# Reading a nanobody interface, one change at a time

An arginine stands on a helix of the target, a secreted protein from Cronobacter, with nanobody side chains gathered around it. Nearby, the nanobody's CDR3 loop pairs backbone to backbone with a target strand.

Target sequence: MKKRHALLLYVSLFMSLPAFASSDESWQTLVADLNRACLSEAGMTEVQTSKPVLFPDETGKVALLLKGRMAKVKQKVSLMCLYDKAKKKAYVSEYQW

Starting binder: EVQLVESGGGVVQPGGSLRLSCAASGFTFSIFEMYWYRQAAGIERELIASILVVGSTTYVDSVKGRFTISRDNSENTMYLQMNSLRAEDTGLYYCAALSSRPNPDYTIFLFYWGQGTLVTVSS

Structure prediction before any mutation:
């Protein structure tokens, strides 16, 4: 049964490379980076965020809608944040609905 | 009133060392992720180091092995030890704080900037 023990060890090693755990950690890392990058650009101190707004992978972009108060004034504003995953860089623009 | 106050900047020769401090008040420091950014003249402010609530640290490649971020939650202070300084490290250094969890009512995050401390590396 050396081959079955090697198979069990191989399956254990294979299961120790779980795509799901990597995907979850990658997603959590992306969301954390998205939030940090967007909030650092926003000039706001208290910000409500949307869930990430996803685009096709070939765009390399994720968006986040922000509502909050500008640090210098207490007026509420709405910003759209566009995050470039490769550059780890966020761009914000004000919008009105 | 929330404050983040950087100190420890100054003029230093290439190869020298500086230690920056970021003293925090007005929020629960221990539950905030903390960051150092720097801004050179004519360049965007860039993230250079992070320290999470759980103690994990990250660095951009240009400072790895030379800079060390740390925090002391009992003193509400974050530090940046900068060794082997280079001319390219010259700039304004800012601390920033992001709440590690949203406010329980909504997905509300708190984000704060310091005012910056100037580091000049010149001969």

All structures and binding outcomes here are computed predictions, not measurements. Numbering runs sequentially along each chain rather than by an antibody scheme. Each step changes the incumbent, the best binder so far.

## Step 1: Pro104Glu

Problem: Imagine a binder that differs from the start only by Pro104Glu, in CDR3. How does its affinity compare?

Solution: Predicted affinity is higher, and the change is kept. Neither residue holds a steady target contact, so the cause is unclear, although the binder's framework Tyr37 now rests against target Ser40.

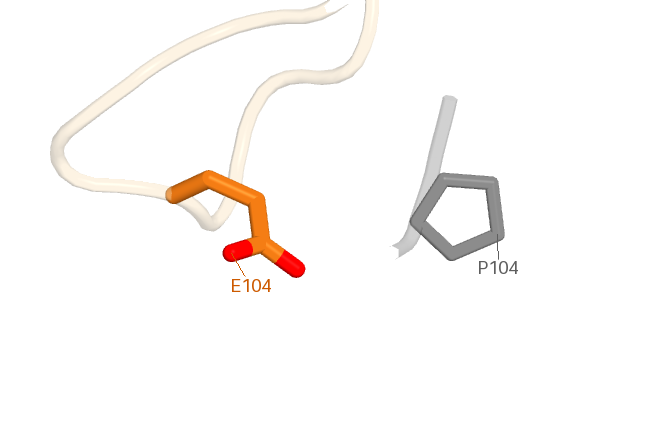
Pro104Glu, with the old side chain gray and the new one orange; target residues, blue in close-ups, are too distant to appear. The close-ups each come from a single predicted structure, whose polar contacts are dashed; some don't hold up in repeat predictions, and the text doesn't count them.

## Step 2: Phe111Met

Problem: Should Phe111Met, in CDR3, be considered a downgrade from the incumbent?

Solution: Yes, a large predicted downgrade, so Phe111 stays. Its ring lies against target Leu39 and Ser40 on the helix, while its backbone hydrogen-bonds to that of target Thr45. Methionine yields no reliable bound structure, suggesting that hydrophobicity alone is insufficient.

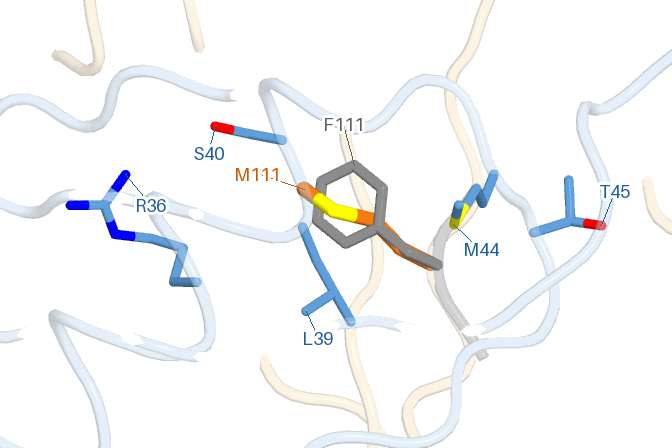
Phe111Met overlaid on the incumbent's pose, beside target Leu39, Ser40 and Thr45.

## Step 3: Phe111Lys

Problem: Does Phe111Lys retain, exceed or fall short of the incumbent's binding?

Solution: It is predicted to fall far short and is dropped. The binder cannot be placed with confidence. A flexible, charged chain is probably a poor partner for target Leu39.

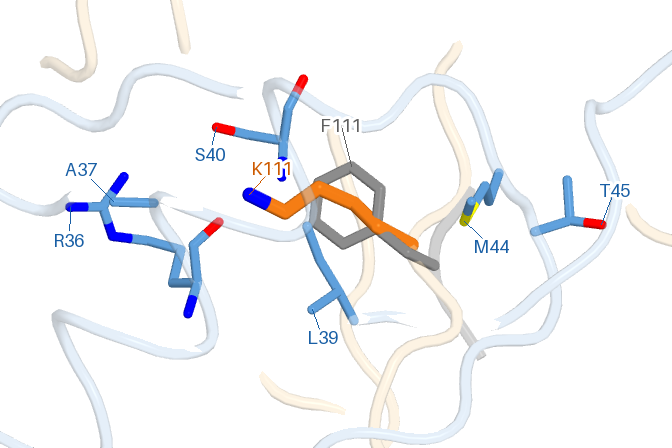
Phe111Lys overlaid on the incumbent's pose, near target Arg36, Leu39 and Ser40.

## Step 4: Leu98Pro

Problem: Does binding get worse or better with Leu98Pro, early in CDR3?

Solution: Much worse, by prediction, so Leu98 remains. Leucine leans on target Arg36, whereas the proline variant has no dependable pose. Proline may both remove that packing and distort the loop's base.

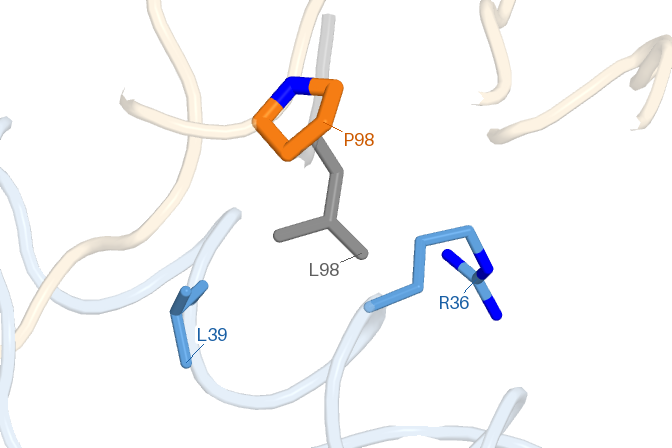
Leu98Pro overlaid on the incumbent's pose, with target Arg36 and Leu39.

## Step 5: Phe111Tyr

Problem: Suppose the only difference from the incumbent is Phe111Tyr. What happens to affinity?

Solution: Computed affinity is far lower, and the incumbent stands. Tyrosine keeps the ring, yet its contacts are uncertain. The spot by target Leu39 and Ser40 may not accommodate an added hydroxyl.

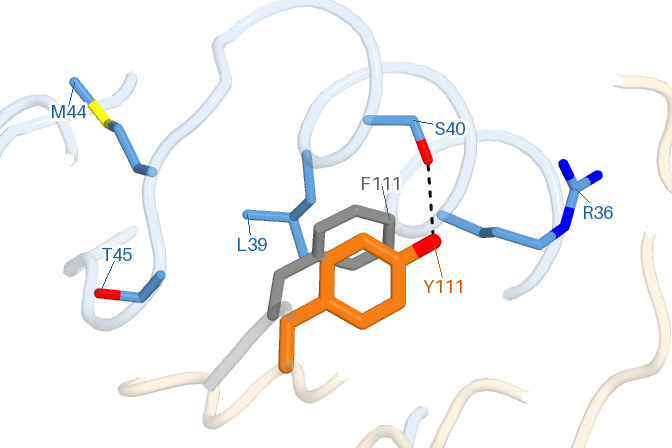
Phe111Tyr beside target Leu39, Ser40 and Met44.

## Step 6: Phe111Ile

Problem: Would Phe111Ile count as a downgrade?

Solution: Yes, a severe one is predicted, and it is set aside. No trustworthy complex emerges. Isoleucine is nonpolar, but its short, branched shape probably cannot cover target Leu39 and Ser40 as a flat ring does.

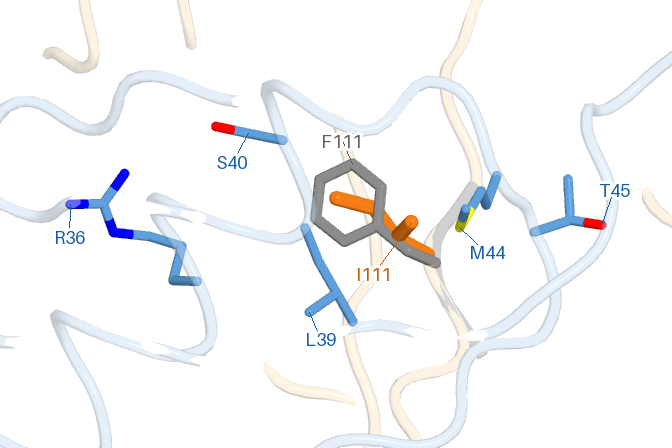
Phe111Ile overlaid on the incumbent's pose, with target Leu39, Ser40 and Thr45.

## Step 7: Tyr35Leu

Problem: Does Tyr35Leu, in CDR1, match, beat or trail the incumbent?

Solution: It trails far behind in modelled binding, so Tyr35 stays. Tyrosine lies against target Arg36, while leucine leaves the binding mode unresolved. Aromatic rings pair well with arginine's flat, charged end, which may be what leucine lacks.

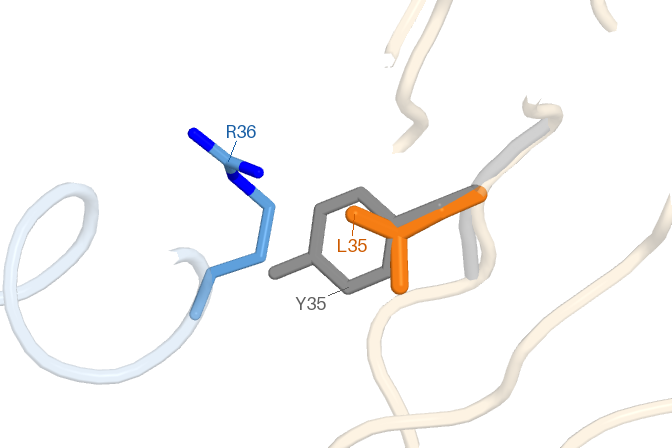
Tyr35Leu overlaid on the incumbent's pose, next to target Arg36.

## Step 8: Phe111Ser

Problem: Is binding weaker or stronger with Phe111Ser?

Solution: It is expected to be much weaker, and the change is discarded. The pose is again uncertain. Small, polar serine presumably leaves target Leu39 uncovered.

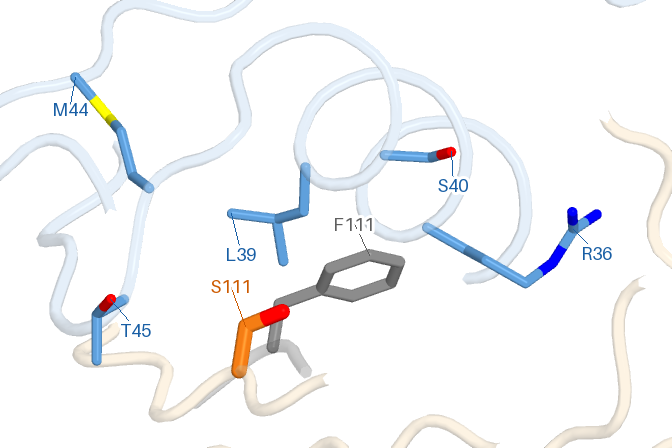
Phe111Ser with target Leu39, Ser40 and Thr45.

## Step 9: Phe109Asn

Problem: Picture the incumbent with Phe109Asn, in CDR3. How does its affinity compare?

Solution: Predicted affinity is far higher, and Asn109 joins Glu104 in the incumbent. Phenylalanine presses against target Asn35, Leu39 and Thr49. Asparagine instead hydrogen-bonds to Asn35, Thr49 and the backbone of target Val47. It also touches Leu39 and Val47 and preserves the existing backbone pairing with Val47. A short amide seems to satisfy polar groups between helix and strand that the ring merely covers.

Elsewhere, binder Leu98 reaches target Leu39, binder Ser100 hydrogen-bonds to target Asn35, and binder Glu104 gains a backbone hydrogen bond to target Lys51.

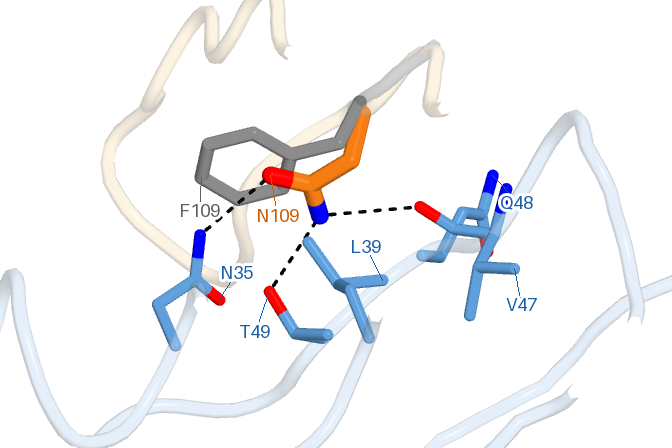
Phe109Asn, with the old binder overlaid on the new pose, among target Asn35, Leu39, Val47 and Thr49.

## Step 10: Phe111Trp

Problem: Is Phe111Trp a downgrade from the new incumbent?

Solution: Yes, a steep one in the prediction, so phenylalanine is retained. No convincing bound arrangement appears. The double ring may be too bulky for the space by target Leu39 and Ser40.

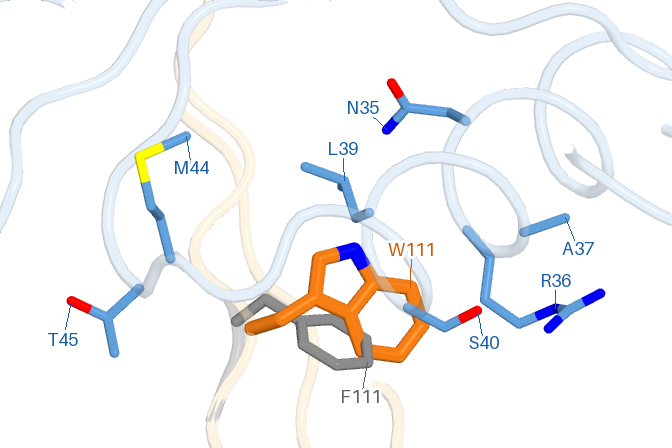
Phe111Trp overlaid on the incumbent's pose, near target Arg36, Leu39, Ser40 and Met44.

## Step 11: Asn109Leu

Problem: Does Asn109Leu retain, exceed or fall short of the incumbent's binding?

Solution: Its computed binding falls far short, and Asn109 stays. Leucine touches target Asn35, Leu39 and Thr49 and keeps the backbone pairing, but loses the side-chain hydrogen bonds, the likely cost. Binder Ser100 also loses its bond to target Asn35.

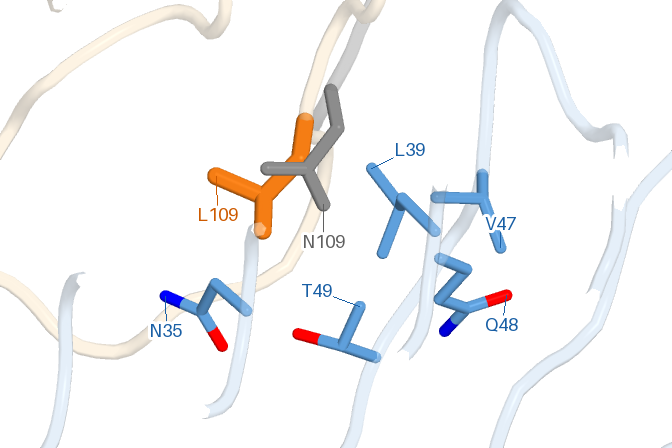
Asn109Leu among target Asn35, Leu39, Val47 and Thr49.

## Step 12: Val54Asn

Problem: Does binding worsen or improve with Val54Asn, in CDR2?

Solution: It is predicted to improve, and Asn54 is carried forward. Neither side chain steadily engages the target, so contacts do not explain the gain. A polar residue may simply suit this loop better.

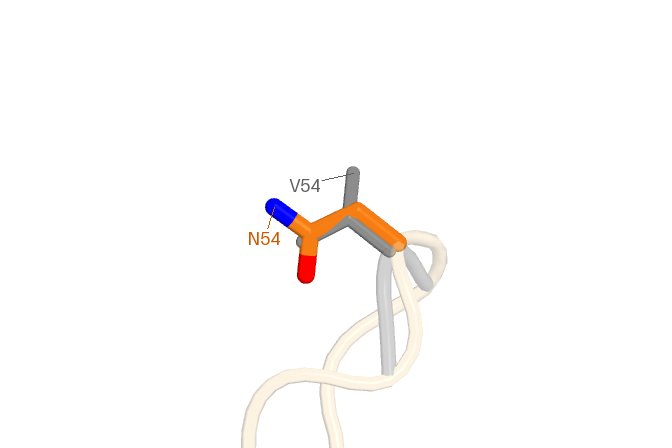
Val54Asn, with no target residue near enough to draw.

## Step 13: Leu110Gln

Problem: Imagine changing only Leu110Gln, in CDR3. Where does affinity go?

Solution: Modelled affinity is far lower, so Leu110 remains. Leucine rests on target Glu46, whereas glutamine meets target Thr45 and the binder shifts. The hydrogen bonds from binder Ser100 and Glu104 disappear, as does binder Tyr37's contact with target Ser40. Leucine's packing may help keep CDR3 aligned on the strand.

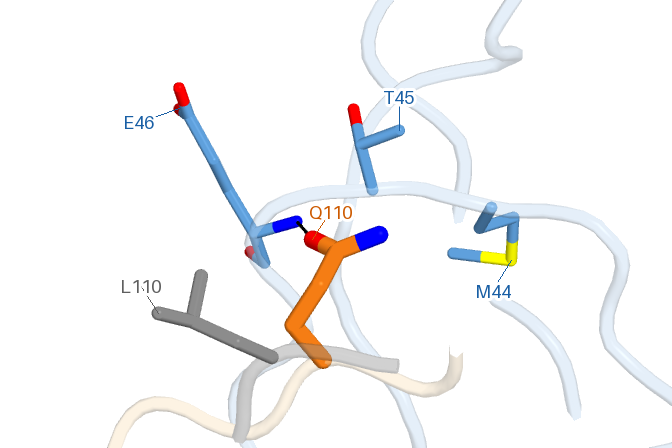
Leu110Gln beside target Met44, Thr45 and Glu46.

## Step 14: Asn109Phe

Problem: Should Asn109Phe, which restores the starting residue, be considered a downgrade?

Solution: Yes, a large computed downgrade, and it is not adopted. The ring again covers target Asn35, Leu39 and Thr49 without hydrogen-bonding to them. The binder moves, and the contacts that its Leu98, Ser100 and Glu104 gain in step 9 are lost.

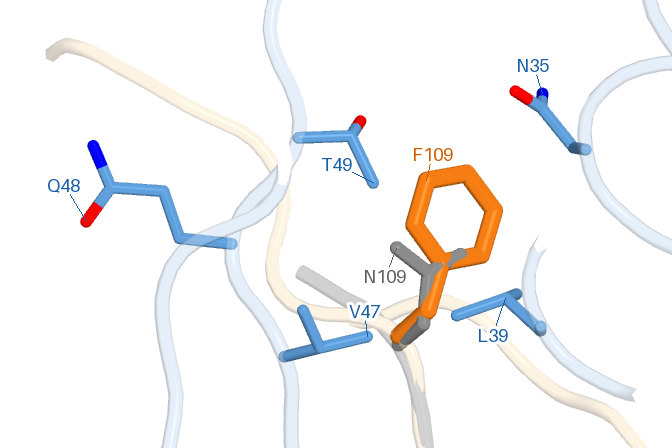
Asn109Phe among target Asn35, Leu39, Val47 and Thr49.

## Step 15: Ser100His

Problem: Does Ser100His, in CDR3, equal, surpass or fall below the incumbent?

Solution: Expected binding falls far below, and Ser100 stays. Serine hydrogen-bonds to target Asn35, while the histidine variant has no reliable placement. Its ring may be too large to take over the hydroxyl's role.

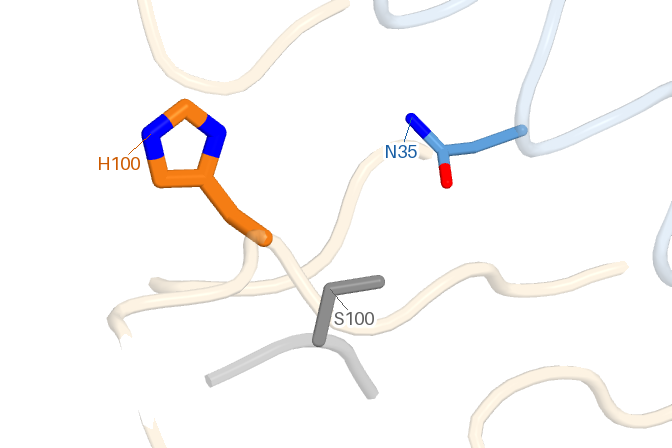
Ser100His next to target Asn35.

## Step 16: Asn109Leu

Problem: With Asn54 now in the binder, does Asn109Leu make binding worse or better?

Solution: Much worse, the prediction says, and the incumbent holds. As in step 11, packing replaces the side-chain hydrogen bonds. Binder Leu98 trades target Leu39 for Asn35, and binder Tyr37 and Ser100 lose their respective contacts with target Ser40 and Asn35.

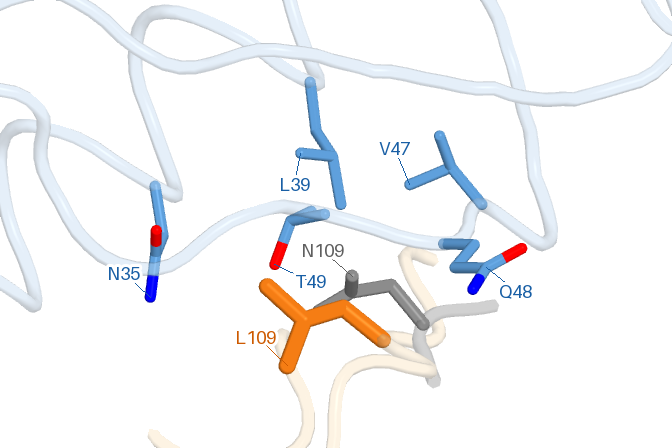
Asn109Leu with target Asn35, Leu39, Val47 and Thr49.

## Step 17: Asn109Gln

Problem: Consider a binder that differs only by Asn109Gln. How does its affinity compare?

Solution: Predicted affinity is far lower, so asparagine is kept. Glutamine still hydrogen-bonds to target Asn35, but its side chain no longer bonds to target Thr49 or the Val47 backbone, and binder Ser100 loses its bond. The extra methylene probably puts the amide out of position.

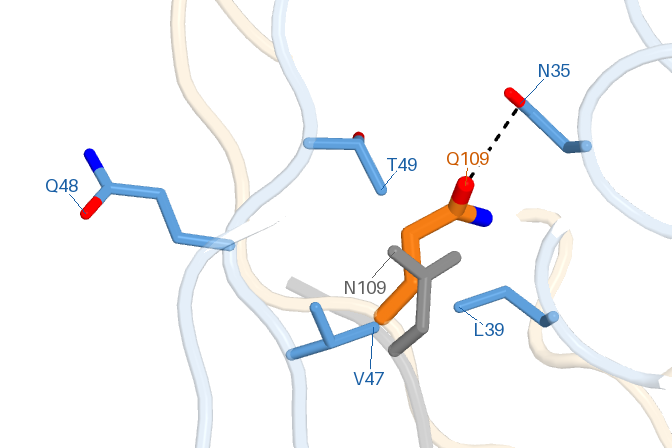
Asn109Gln among target Asn35, Leu39, Val47 and Thr49.

## The resulting design

The best design carries Val54Asn/Pro104Glu/Phe109Asn and is predicted to bind far better than the start, with a confidently modelled interface.

Final binder: EVQLVESGGGVVQPGGSLRLSCAASGFTFSIFEMYWYRQAAGIERELIASILVNGSTTYVDSVKGRFTISRDNSENTMYLQMNSLRAEDTGLYYCAALSSRPNEDYTINLFYWGQGTLVTVSS

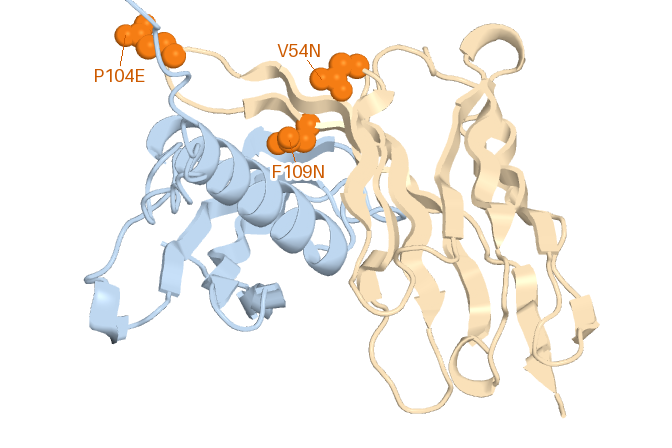
The final complex, with the target pale blue, the binder pale orange and the Val54Asn/Pro104Glu/Phe109Asn side chains as orange spheres.

## What this target wants

The predictions favor a CDR3 whose backbone at positions 107, 109 and 111 pairs with target Thr49, Val47 and Thr45. Along that stretch, they favor asparagine at 109 to bridge helix and strand, leucine at 110 against target Glu46, and phenylalanine at 111 against target Leu39 and Ser40.

On the helix, the favored binder surrounds target Arg36 with its Tyr35, Tyr37, Leu47 and Leu98, and offers its small Ser100 to target Asn35. Its framework Glu44 forms a salt bridge with target Lys89, though no step tests this. Binder Asn54 and Glu104 are also preferred, for less evident reasons.

In the binder, the predictions disfavor nonpolar side chains or a longer amide at 109, every tested replacement for Phe111 (including other aromatics), leucine at 35, proline at 98, histidine at 100 and glutamine at 110.